Scientist: The target is a bacterial RNA 2',3'-cyclic phosphodiesterase: MIRCFIAIDLPGSLKKKIGEIQAKLKGSGADVKWVKPDNIHLTLKFLGEITPEKVEEVKASLDGISVKKMEISARNVGAFPSLKRPRVIWVGIEKGLEKLKDFSNIIEKEMQKIGFEKEKRSFKPHLTIGRVKSQRNIGNLVKEIGLIEEFETEPFIPEEFILMRSDLKPSGAEYTPIKKYRLI

The starting minibinder is: MERLIEELREALEDFKAGRIDSEELRERLDEILENHYEPSSNPEFFSFGPPKPGQSERSRQAMDYLDFFLFEYPDATDEELVDVIERLLR

Colleague: Every structure and effect on binding here is a computational prediction, not a measurement.

Scientist: In the first round, is the binder likely to gain or lose affinity with F45Y/F48L?

Colleague: Neither; predicted affinity holds, so the start remains the running best. Loop residue 45 still rests against target W34, K36 and P37, adding V35. Residue 48 only grazes the target with either side chain.

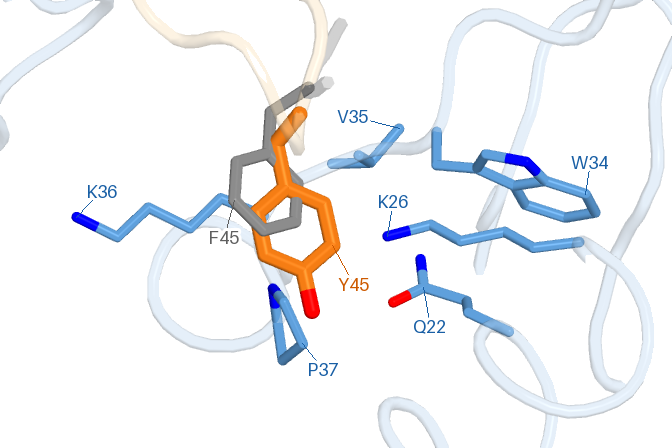
F45Y near target W34, V35, K36 and P37, with the old side chain gray, the new one orange and target residues blue. Each close-up shows one of several predicted models, with close polar atoms joined by dashes; the description keeps to bonds found in a majority of the models.

Scientist: Which way does binding move with Y65T?

Colleague: Downward, in the prediction. Y65, in helix 3, lies against target F46 and hydrogen-bonds to target E119. Threonine keeps neither contact, probably because it is too short.

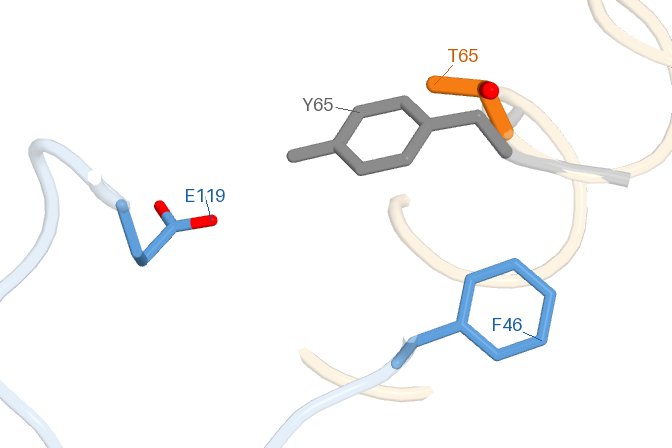
Y65T beside target F46 and E119.

Scientist: How would you rate E57R/F69D?

Colleague: Very harmful to predicted binding, with no reliable placement of the binder. In helix 3, E57 originally meets target M1 and F69 brushes target E119. Aspartate might repel that glutamate, but either edit could be responsible.

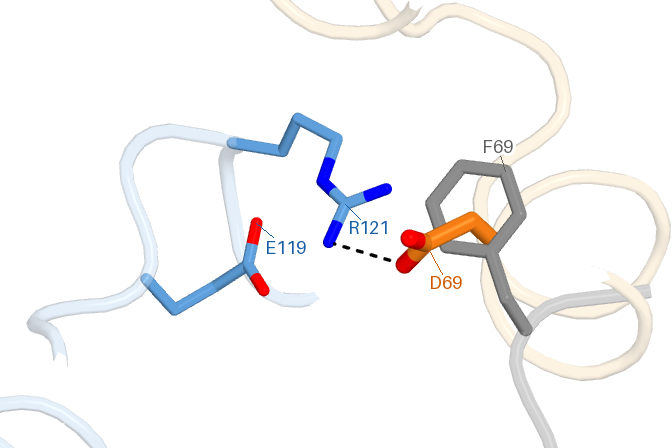
F69D near target E119 and R121.

Scientist: Relative to the running best, would E23R/D30Y raise or lower binding?

Colleague: It is expected to lower it sharply, and no convincing complex emerges. These helix 2 acids form salt bridges, E23 with target R85 and D30 with target R87 and R131. Replacing both plausibly spoils the charge match.

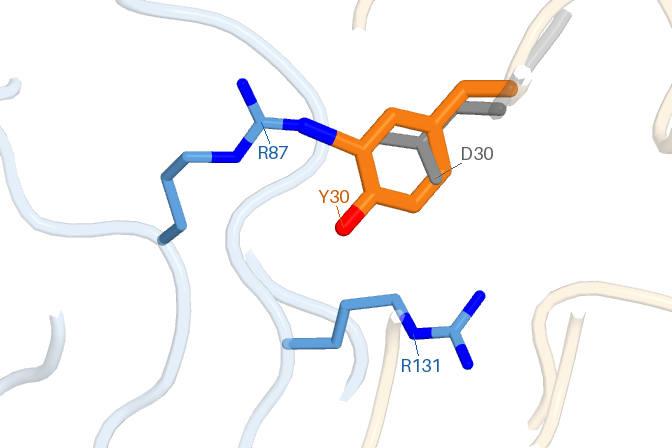
D30Y beside target R87 and R131.

Scientist: Would P74A hurt how the binder sticks?

Colleague: No, it's predicted to help, and it joins the running best. Alanine preserves the loop's packing against target F80 and V88 and adds a backbone hydrogen bond to target R87. Binder E72 also gains one to target H126. Removing proline's ring may let the backbone settle more favorably.

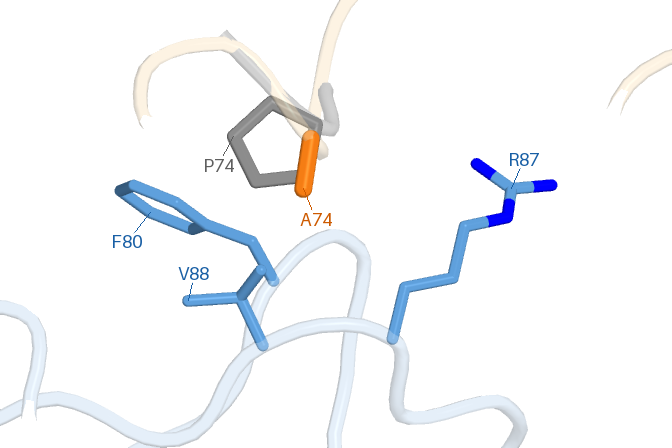
P74A among target F80, R87 and V88.

Scientist: Is F68M/E80M likely to gain or lose affinity?

Colleague: A large loss is predicted, and the binding arrangement becomes uncertain. F68 in helix 3 normally touches target F46, while E80 in helix 4 pairs with target R121. Losing the aromatic ring, the charge or both could explain it.

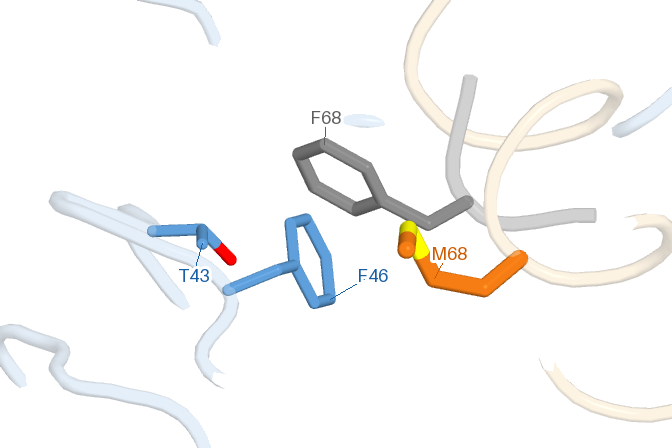
F68M near target T43 and F46.

Scientist: Where does binding go with R26W?

Colleague: Predicted binding stays flat, so R26 stays. Both side chains lean from helix 2 onto target R87. Tryptophan removes a like-charge pairing, but binder E23 loses its salt bridge to that arginine, perhaps cancelling the benefit.

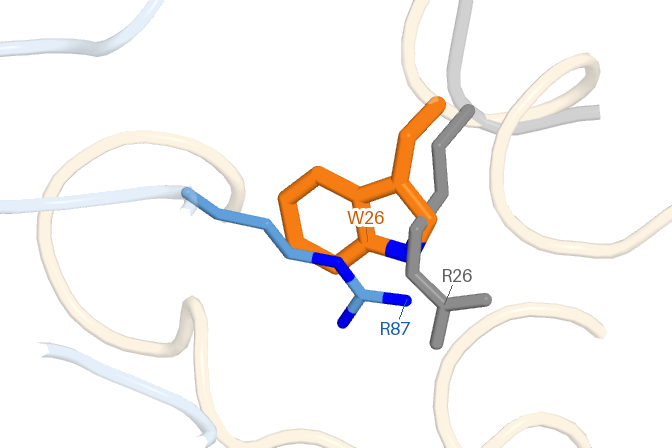
R26W beside target R87.

Scientist: How does the binder edit F46A rate?

Colleague: Beneficial, by prediction, and it carries forward. This loop residue gives up contact with target R131 but retains its packing against target K33 and its backbone hydrogen bond with target W34. The backbone seems to matter more here than a bulky ring.

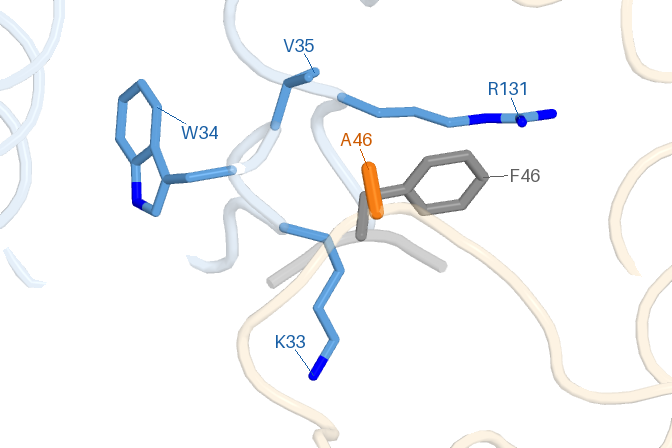
Binder F46A near target K33, W34, V35 and R131.

Scientist: Should F48W/A76E raise or lower binding?

Colleague: Lower it, according to the prediction. Tryptophan skims more target residues without settling against them. E76 gains a salt bridge to target R87, but binder E34 and D83 lose theirs to target K133 and K120, possibly a poor exchange. Neither loop edit can be singled out.

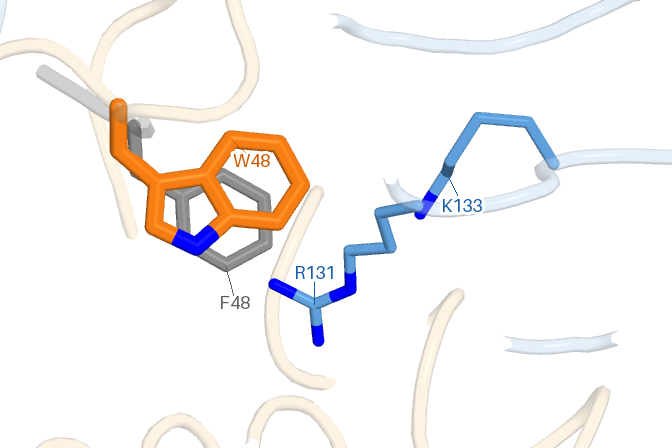
F48W near target R131 and K133.

Scientist: Would F71L hurt binding?

Colleague: No real effect is predicted, and the running best is unchanged. Leucine in helix 3 still meets target T128 and R131, though no longer V35, while binder E72 gains a hydrogen bond to target T128. A smaller hydrophobic residue appears sufficient.

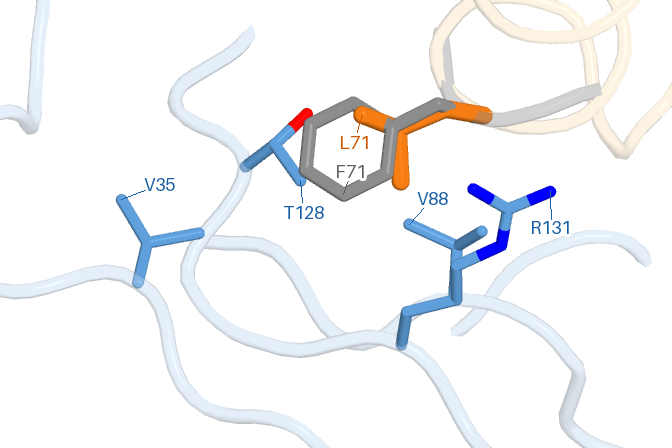
F71L among target V35, V88, T128 and R131.

Scientist: Does G49D stand to gain or lose affinity?

Colleague: It is predicted to lose a great deal, leaving no dependable bound structure. G49 sits in a loop, lightly touching target L168 and K169. Those contacts don't explain the drop; the loop may need glycine's small size or unusual backbone angles.

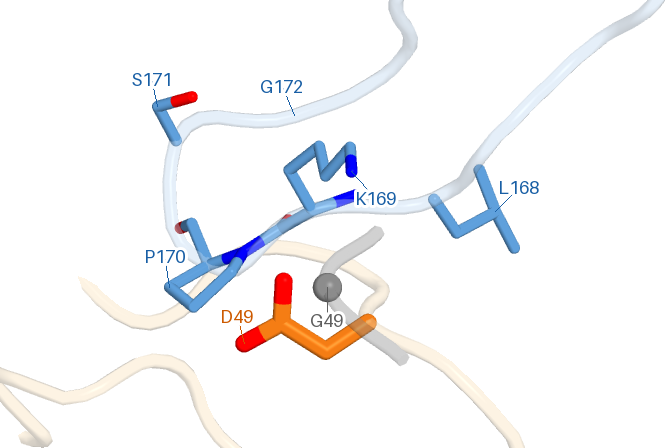
G49D laid onto the earlier design's pose, near target L168, K169 and P170.

Scientist: Which direction does Y37M/E80W take binding?

Colleague: Steeply downward, as modelled. Loop residue 37 loses its hold on target L168. W80 touches target E119 and R121 and hydrogen-bonds to the former, but cannot replace the salt bridge to the latter. Either loss may contribute.

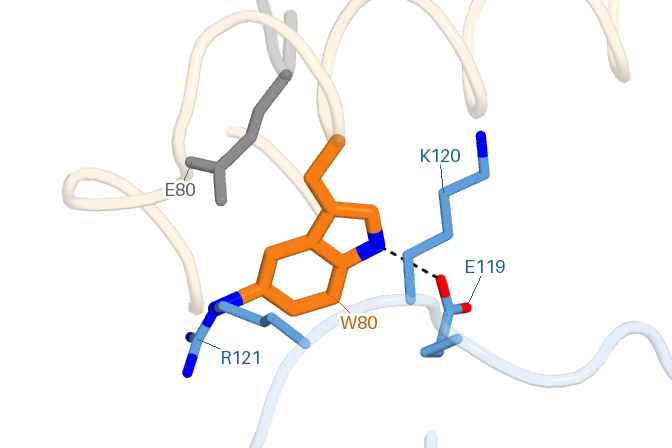
E80W beside target E119, K120 and R121.

Scientist: How would you rate D64A/F71L?

Colleague: Beneficial for predicted binding, and both edits enter the running best. D64, in helix 3, bridges to target R3 but also sits near the acidic target E49. Alanine removes the attraction and the repulsion together, while leucine packs as it does on its own. Since F71L alone is neutral, D64A appears to supply the gain, by itself or with leucine, perhaps by easing that repulsion.

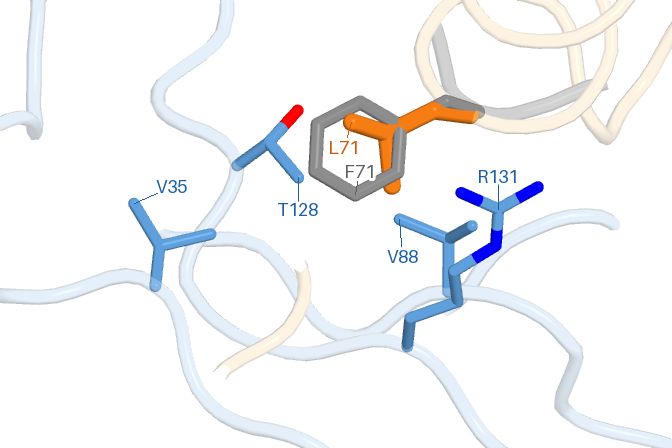
F71L with target V35, V88, T128 and R131.

Scientist: Against that design, would F45D/Y73N raise or lower binding?

Colleague: It is expected to raise it, so both loop edits are kept. D45 adds a salt bridge to the existing contact with target K36. N73 stops touching target E119 but stays against target R121 and now hydrogen-bonds to it. Polar partners plausibly suit these basic residues, though the credit can't be divided.

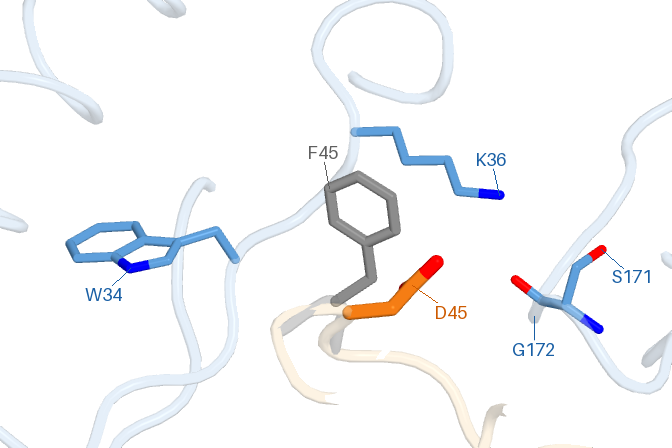
F45D near target W34, K36, S171 and G172.

Scientist: Would A76E alone hurt?

Colleague: Yes, it's predicted to weaken binding. A76 nestles against target R121, whereas glutamate finds no lasting contact. Binder D75 and E80 also lose their salt bridges to that arginine, so another acid seems to disturb an established network.

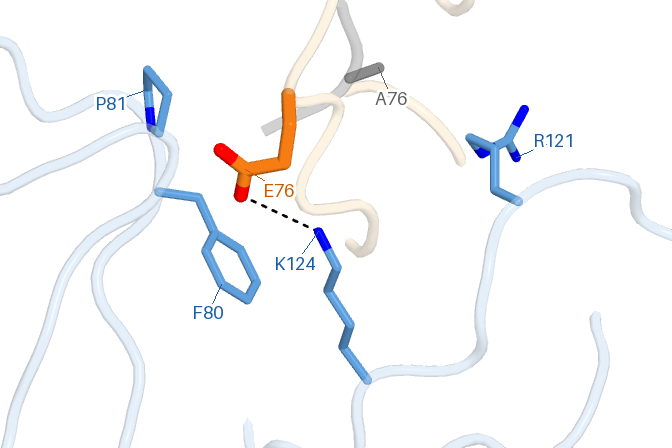
A76E near target F80, P81, R121 and K124.

Scientist: Is affinity likely to rise or fall with P43A/R60K?

Colleague: Neither; computed affinity holds, and the edits aren't kept. Loop residue 43 hydrogen-bonds to target K33 through its backbone, which alanine can also do. In helix 3, either basic residue at 60 makes only glancing contact with target E49.

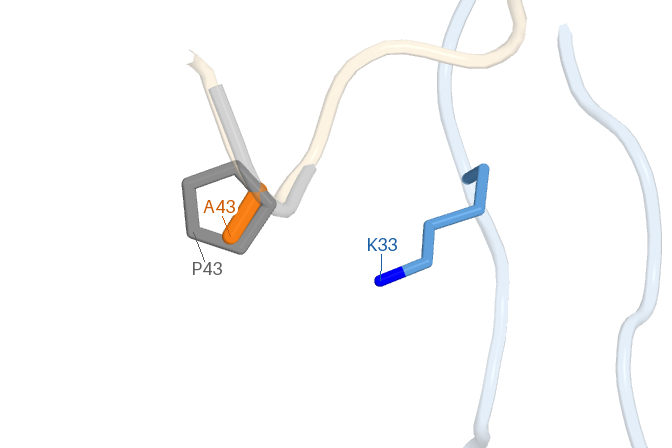
P43A beside target K33.

Scientist: Which way does binding move with P50T/L71S?

Colleague: Far downward, the prediction says. Loop residue 50 loses contact with target L168, as does binder Y37. Serine at 71 still meets target R131 but no longer T128. Both edits put polar groups where nonpolar ones pack, a plausible cost, though their shares are unknown.

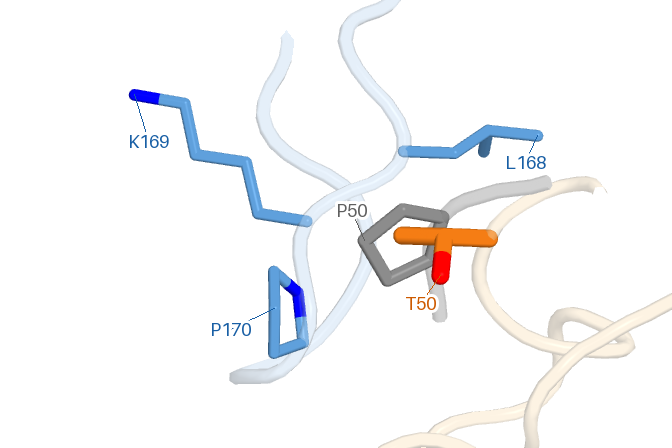
P50T beside target L168, K169 and P170.

Scientist: Which design ranks best overall?

Colleague: The one carrying F45D/F46A/D64A/F71L/Y73N/P74A. Its predicted binding is far better than the start's, with a confidently modelled interface: MERLIEELREALEDFKAGRIDSEELRERLDEILENHYEPSSNPEDASFGPPKPGQSERSRQAMAYLDFFLLENADATDEELVDVIERLLR

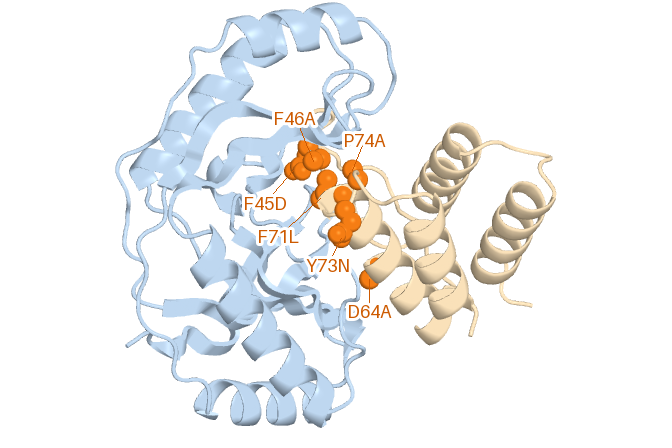
The final complex, with the target pale blue, the binder pale orange and side chains that differ from the start as orange spheres.

Scientist: What does this target want from a binder?

Colleague: The predictions favor well-placed acids facing its basic residues: binder E23 at target R85 and R87, binder D45 at target K36, and binder D75 and E80 at target R121. They favor keeping the binder's aromatic Y65 and F68 against target F46, its Y37 and P50 against target L168, and a hydrophobic residue at 71. Much of that evidence comes from paired edits, so individual roles are less certain.

Elsewhere on the binder, the predictions prefer small side chains: alanine at 46, 64, 74 and 76, and glycine at 49. They argue against shortening Y65 to threonine, stripping the acids from helix 2, or placing an acid beside target E49. Negative charge needs the right position, since adding it at binder 49 or 76 lowers predicted binding despite basic target residues nearby.